Biochemist: The target is a HEPN domain-containing protein: MRAGFYSWACFKAQQAGEYAVKALLYGMGVMAYGHSIKKLLDVLSQKIEVPSELFNRARLLDRHYIPPRYPDAYIEGSPYEYYGENDAREAINSAREIIEFIRRIAHEKIEKS

The starting minibinder is: MNEEKAKHVLKIIDALVKLLDALENVSVYRPVEAVEDIIKELEKLSKIMKSSGGFEYFKDFDV

Predicted complex (target, then binder):
Amino acid sequence: MRAGFYSWACFKAQQAGEYAVKALLYGMGVMAYGHSIKKLLDVLSQKIEVPSELFNRARLLDRHYIPPRYPDAYIEGSPYEYYGENDAREAINSAREIIEFIRRIAHEKIEKS
Amino acid sequence: MNEEKAKHVLKIIDALVKLLDALENVSVYRPVEAVEDIIKELEKLSKIMKSSGGFEYFKDFDV
Repeated sequence: MRAGFYSWACFKAQQAGEYAVKALLYGMGVMAYGHSIKKLLDVLSQKIEVPSELFNRARLLDRHYIPPRYPDAYIEGSPYEYYGENDAREAINSAREIIEFIRRIAHEKIEKS
Repeated sequence: MNEEKAKHVLKIIDALVKLLDALENVSVYRPVEAVEDIIKELEKLSKIMKSSGGFEYFKDFDV
């Protein structure tokens, strides 16, 4: 039970980072697709400066994305059952860093309008 | 990006922060109540994102 939760938490942290970048891109009128936070940041970097450390956070989080073609990733014996608390904490912190950057940019766009 | 869109983006960001807070709590302290909190935050986030008119853009979030 706990091991499956930690991998699920890492997956949801990846989704949070993914949707944060997508939300900003959507607000800027940019259509970006896919689930890779790193690739979404590549698109964003064509419009604004993106700190290099966020690409490192994005690559870490992208490891946790579970494609729809692997629906049994959480069954007993899968590699995901070996996730631990430290994995989840690192993923959550990485997503927070991305989200805080996106929040700052959204605020800056309000002030510049 | 106009002020209305920026405010909507900030609402989505706010909900994502709350999701991360809930995930952190379940992973450390309170598995049952925090699962209920996560479900609540996911439902709220889904409503906010779908209200943006971007349902097709955000449709995979709950998967």

Structural biologist: All structures and binding effects here come from prediction, not from laboratory measurement.

Biochemist: The first round is Y57D. The binder's loop residue Y57 contacts target K22, Y26, M31 and A32, hydrogen-bonding to the A32 backbone. Is the substitution affinity-enhancing, affinity-reducing or neutral?

Structural biologist: Predicted to be neutral, so the starting design remains our reference, the best so far. D57 gives up those contacts but makes a backbone hydrogen bond to target Y19, while binder M49 and F55 reach target Y26 and K22, perhaps compensating.

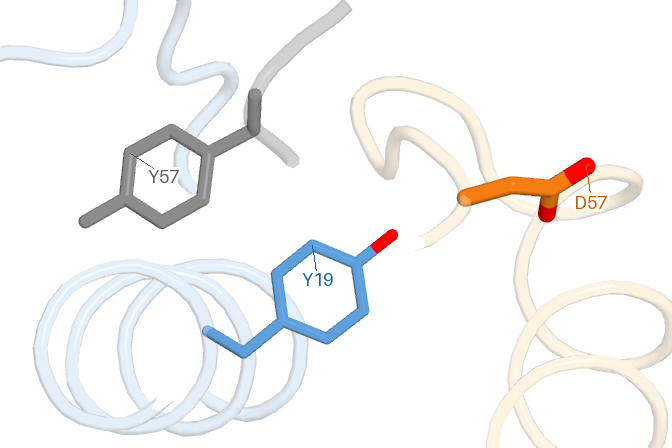
Y57D near target Y19, with the old binder overlaid on the new pose, the old side chain gray, the new orange and target residues blue. These views use one predicted model apiece and draw its polar contacts as dashes; the text counts only contacts that most of the models share.

Biochemist: V9, in the binder's first helix, rests against target A23. Is it correct to say that V9W outperforms the reference?

Structural biologist: No, it is predicted to underperform. Tryptophan keeps target A23 and adds L24 and A106, but binder M1 and L20 each lose a contact. Its bulk may disturb how the helix sits.

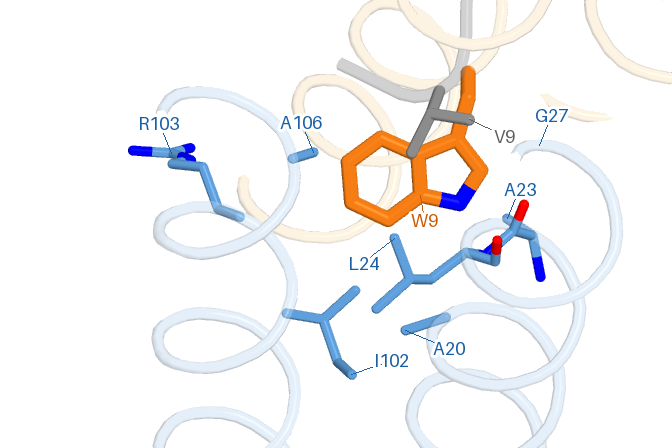
V9W among target A23, L24, A106 and their neighbors.

Biochemist: Say we engineer H8V into that helix, where histidine has no stable target contact. Gain, loss or no real change?

Structural biologist: A predicted gain, and H8V joins the reference. Valine lies against target Y26, and binder K5 now touches that tyrosine and hydrogen-bonds to its backbone. A compact nonpolar side chain probably suits the aromatic ring.

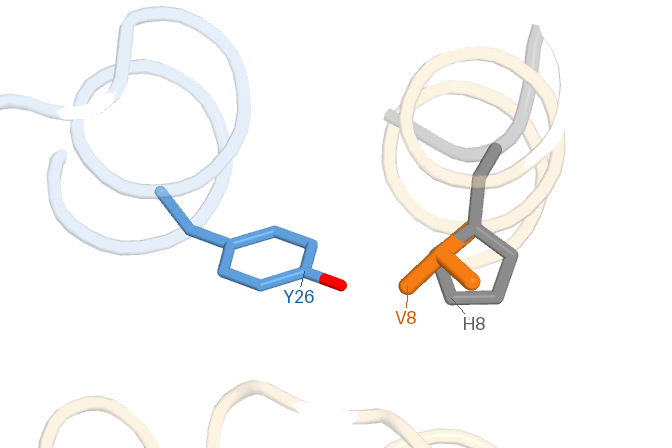
H8V beside target Y26.

Biochemist: The binder's loop residue G53 only grazes target Y26. How would you classify G53P?

Structural biologist: Affinity-reducing, by prediction. Proline finds no lasting contact, and target Y26 loses its packing with binder V8 and its hydrogen bond from K5. The loop may need glycine's flexibility.

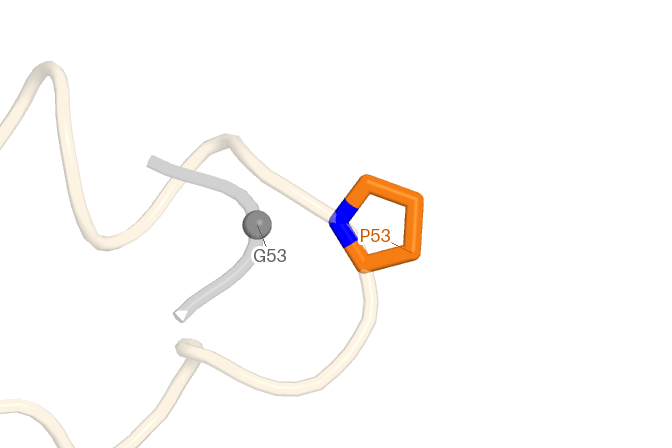
G53P, with the old binder overlaid on the new pose.

Biochemist: V26, in the binder's first helix, touches target F5. Does V26L outperform the reference?

Structural biologist: It does in the prediction, and it is carried forward. Leucine keeps target F5, which binder V35 now also contacts. The longer side chain plausibly fills out this hydrophobic cluster.

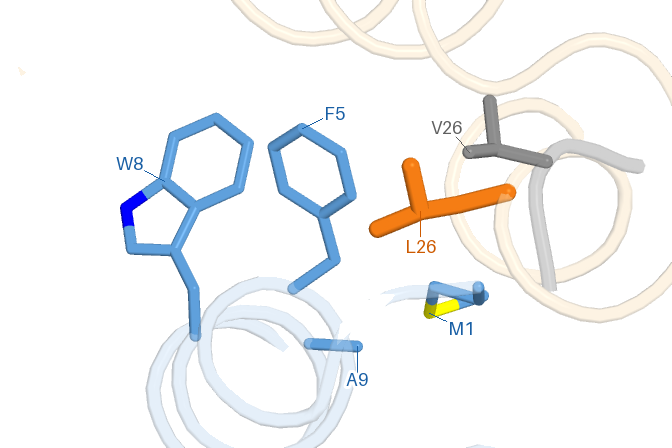
V26L with target M1, F5, W8 and A9.

Biochemist: Suppose we add V28S, at a binder loop position without steady target contact. Gain, loss or no change?

Structural biologist: A computed gain, so the reference becomes H8V/V26L/V28S. Serine makes no steady contact either, but neighboring S27 gains a hydrogen bond to target E85. The benefit may be indirect, through local backbone shape.

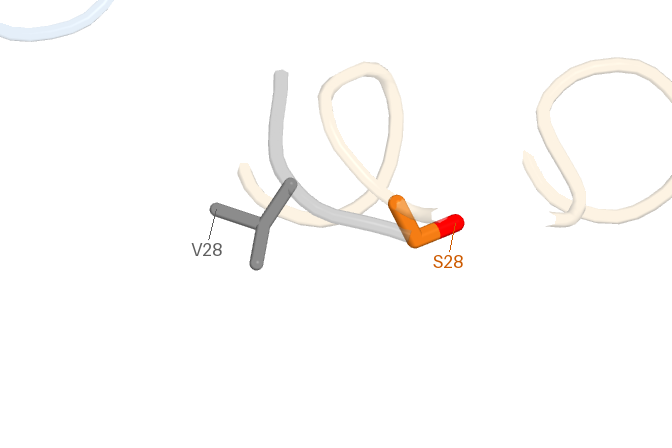
V28S, with no target residue close enough to show.

Biochemist: Binder K59, also in a loop, has no consistent partner on the target. Is K59I enhancing, reducing or neutral?

Structural biologist: It sharply reduces predicted affinity. Isoleucine reaches target Y19, but binder K5 lets go of target Y26, and binder M1 loses its backbone hydrogen bond to target S113. A new hydrophobic group may draw the loop into a less favorable arrangement.

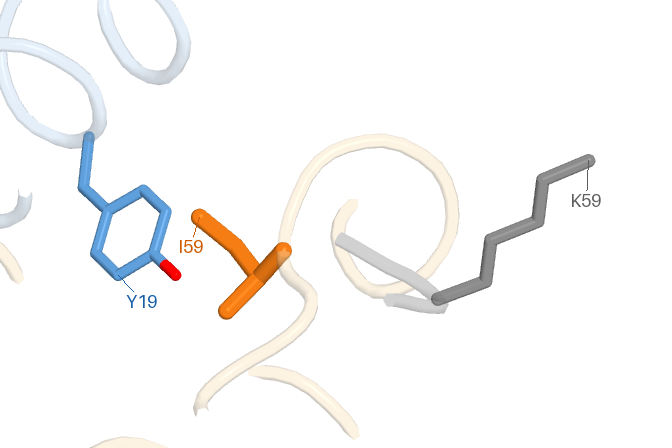
K59I near target Y19, with the old binder overlaid on the new pose.

Biochemist: In the same loop, E56 brushes target A32 and Y33. Would E56D beat the reference?

Structural biologist: No, it is expected to bind far worse. Aspartate holds no stable contact, and hydrogen bonds to target Y26, E85 and S113 disappear. Glutamate's faint contacts don't explain so large an effect.

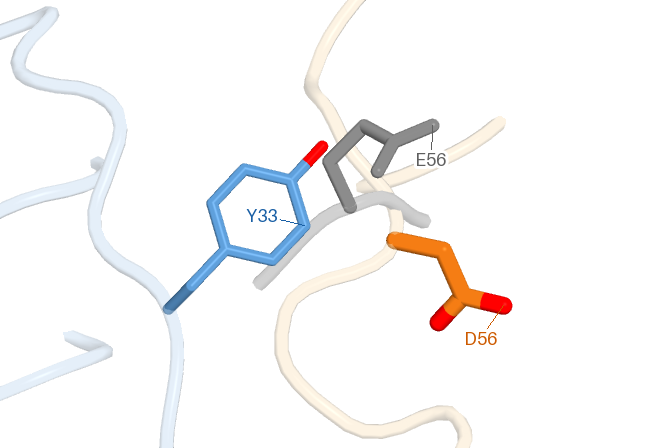
E56D near target Y33.

Biochemist: Binder F58 nestles against target Y19, K22, A23 and Y26. If we make F58M, does binding rise, fall or hold?

Structural biologist: Predicted binding falls steeply. Of those target residues, methionine retains only Y19, adding a backbone hydrogen bond there. A flexible chain probably cannot cover the patch as the broad ring does.

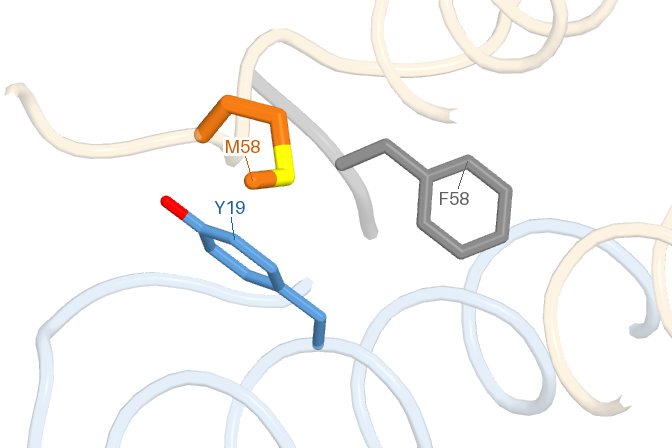
F58M beside target Y19, with the old binder overlaid on the new pose.

Biochemist: L23, in the binder's first helix, contacts target A9, K12 and I92. How does L23F classify?

Structural biologist: As strongly affinity-reducing in the model. The ring keeps target A9 and K12 but trades I92 for W8, suggesting that leucine's branched shape fits this site better.

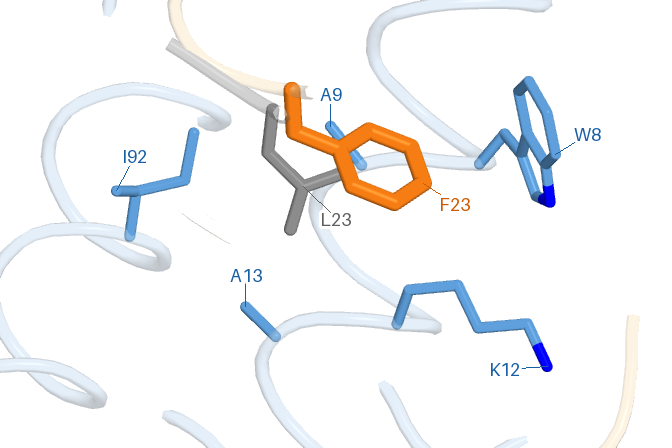
L23F among target W8, A9, K12, A13 and I92.

Biochemist: Does L23P, replacing that same leucine, outperform the reference?

Structural biologist: No, its predicted binding is far weaker. Position 23 loses its hold on the target, and the binder shifts. Proline lacks both leucine's reach and a backbone amide hydrogen, so it likely disrupts packing and helix alike.

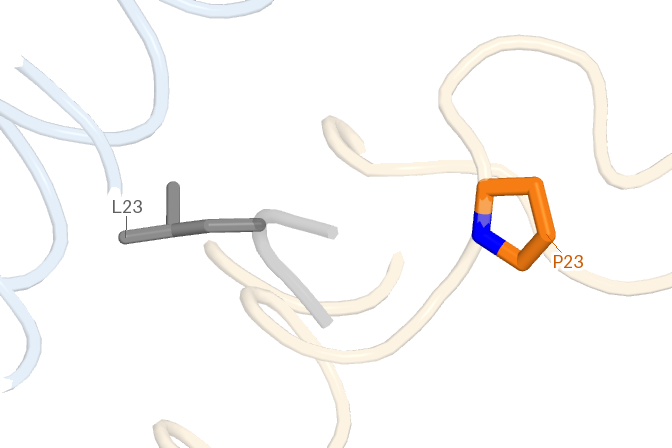
L23P, with the old binder overlaid on the new pose.

Biochemist: Binder Y57 now lies against target L25, Y26, V30 and A32, hydrogen-bonding to the V30 backbone. Say we introduce Y57N. Gain, loss or no real change?

Structural biologist: A large predicted loss. Asparagine only skims target M31, and the pose moves. Lost ring packing may contribute, but Y57D is neutral in the starting design, so the cost seems to depend on the replacement or the surrounding sequence.

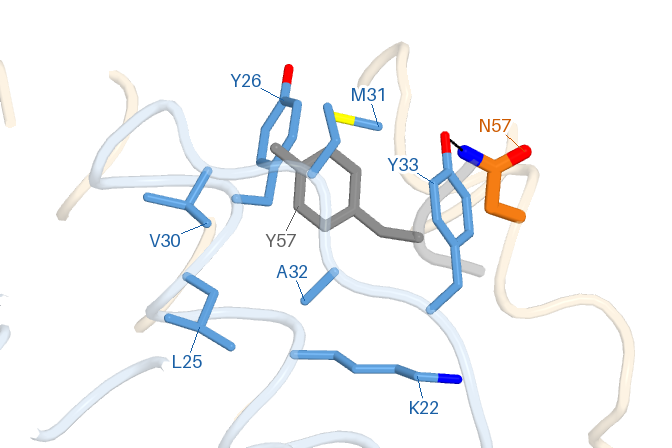
Y57N with target L25, Y26, V30, M31, A32 and nearby residues.

Biochemist: The binder's loop residue F61 leans on target Y19 and makes a backbone hydrogen bond to it. Which class does F61M fall into?

Structural biologist: Affinity-reducing, by a wide computed margin. Both interactions go, and methionine finds no steady substitute. The ring probably helps anchor the binder's tail.

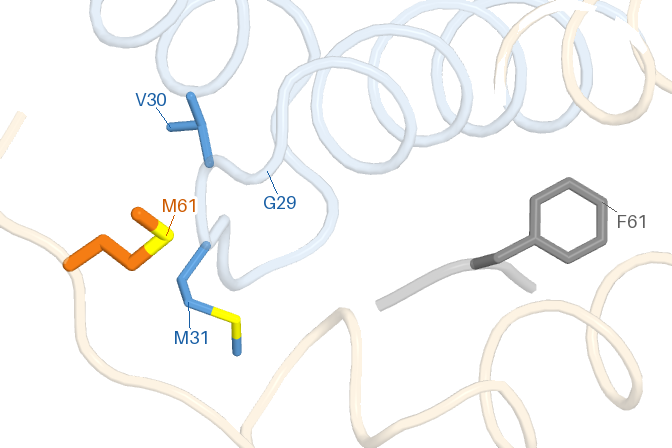
F61M with target G29, V30 and M31, and the old binder overlaid on the new pose.

Biochemist: Binder L26 sits against target F5 and A9. Is it fair to say L26W outperforms the reference?

Structural biologist: No, it is predicted to fall far short. Tryptophan touches target F5, Y6 and E85 but loses A9, and the binder is displaced. Since leucine also beats valine, an intermediate size seems to fit best.

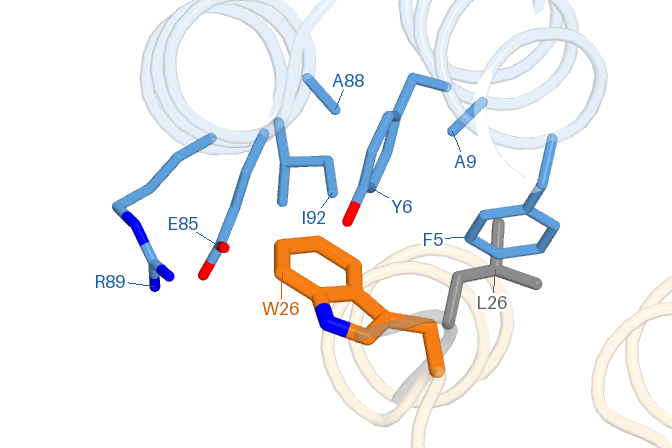
L26W among target F5, Y6, A9, E85 and their neighbors.

Biochemist: Back to binder F61 and its contacts with target Y19. Would F61Y bring a gain, a loss or no change?

Structural biologist: A large modelled loss. Tyrosine settles on target F11 instead, and the pose changes. Given the methionine result, the Y19 site may favor a ring without a polar hydroxyl.

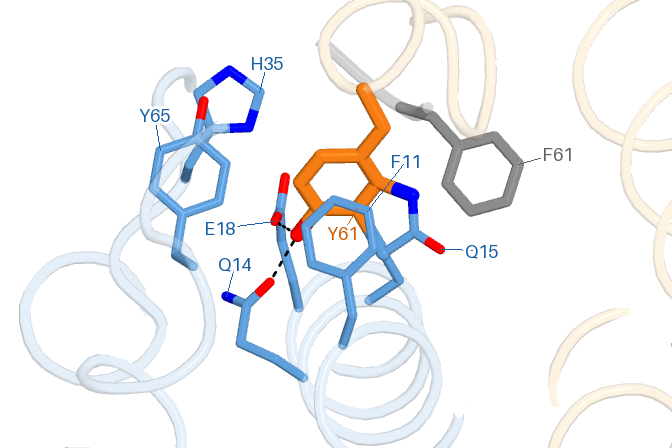
F61Y near target F11, Q15, E18 and H35, with the old binder overlaid on the new pose.

Biochemist: How would you classify G53H, replacing the binder glycine that lightly touches target Y26?

Structural biologist: Strongly affinity-reducing, as predicted. Histidine makes no lasting contact, and binder V8 leaves target Y26 while binder F55 moves onto it. As with proline, the loop may lose a shape that glycine allows.

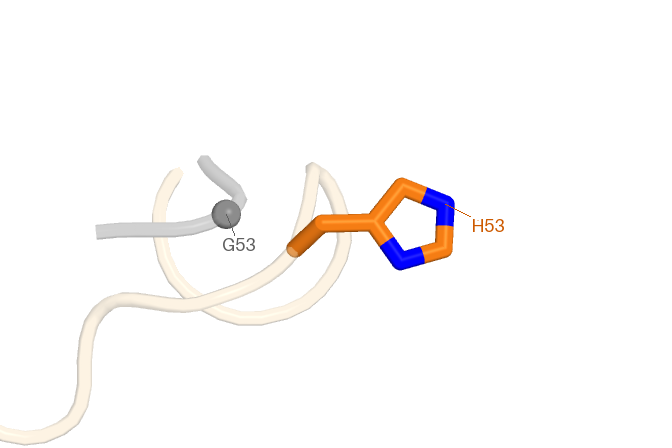
G53H, with the old binder overlaid on the new pose.

Biochemist: Which design is best overall?

Structural biologist: H8V/V26L/V28S, predicted to bind far better than the start, with a confidently modelled interface: MNEEKAKVVLKIIDALVKLLDALENLSSYRPVEAVEDIIKELEKLSKIMKSSGGFEYFKDFDV

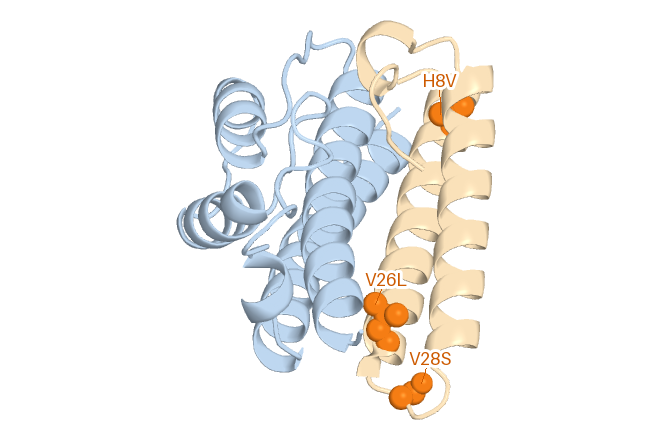
The whole final complex, with the target pale blue, the binder pale orange and the H8V/V26L/V28S side chains as orange spheres.

Biochemist: What does this target want from a binder?

Structural biologist: The predictions favor a first helix with an aliphatic face, where binder V9, L10, I12, I13, L16, L20 and L23 meet the target's helices. Alongside, the binder's acidic D21 and E24 pair with target R96. Valine at binder position 8 suits target Y26, leucine at 26 suits target F5, and serine at 28 may help binder S27 reach target E85.

In the binder's tail, they favor phenylalanine at 58 and 61 against target Y19 and, in the improved design, tyrosine at 57. Binder G53, E56 and K59 are best retained despite little direct contact. The predictions disfavor bulky aromatics at binder positions 9, 23 and 26, and proline at 23 or 53.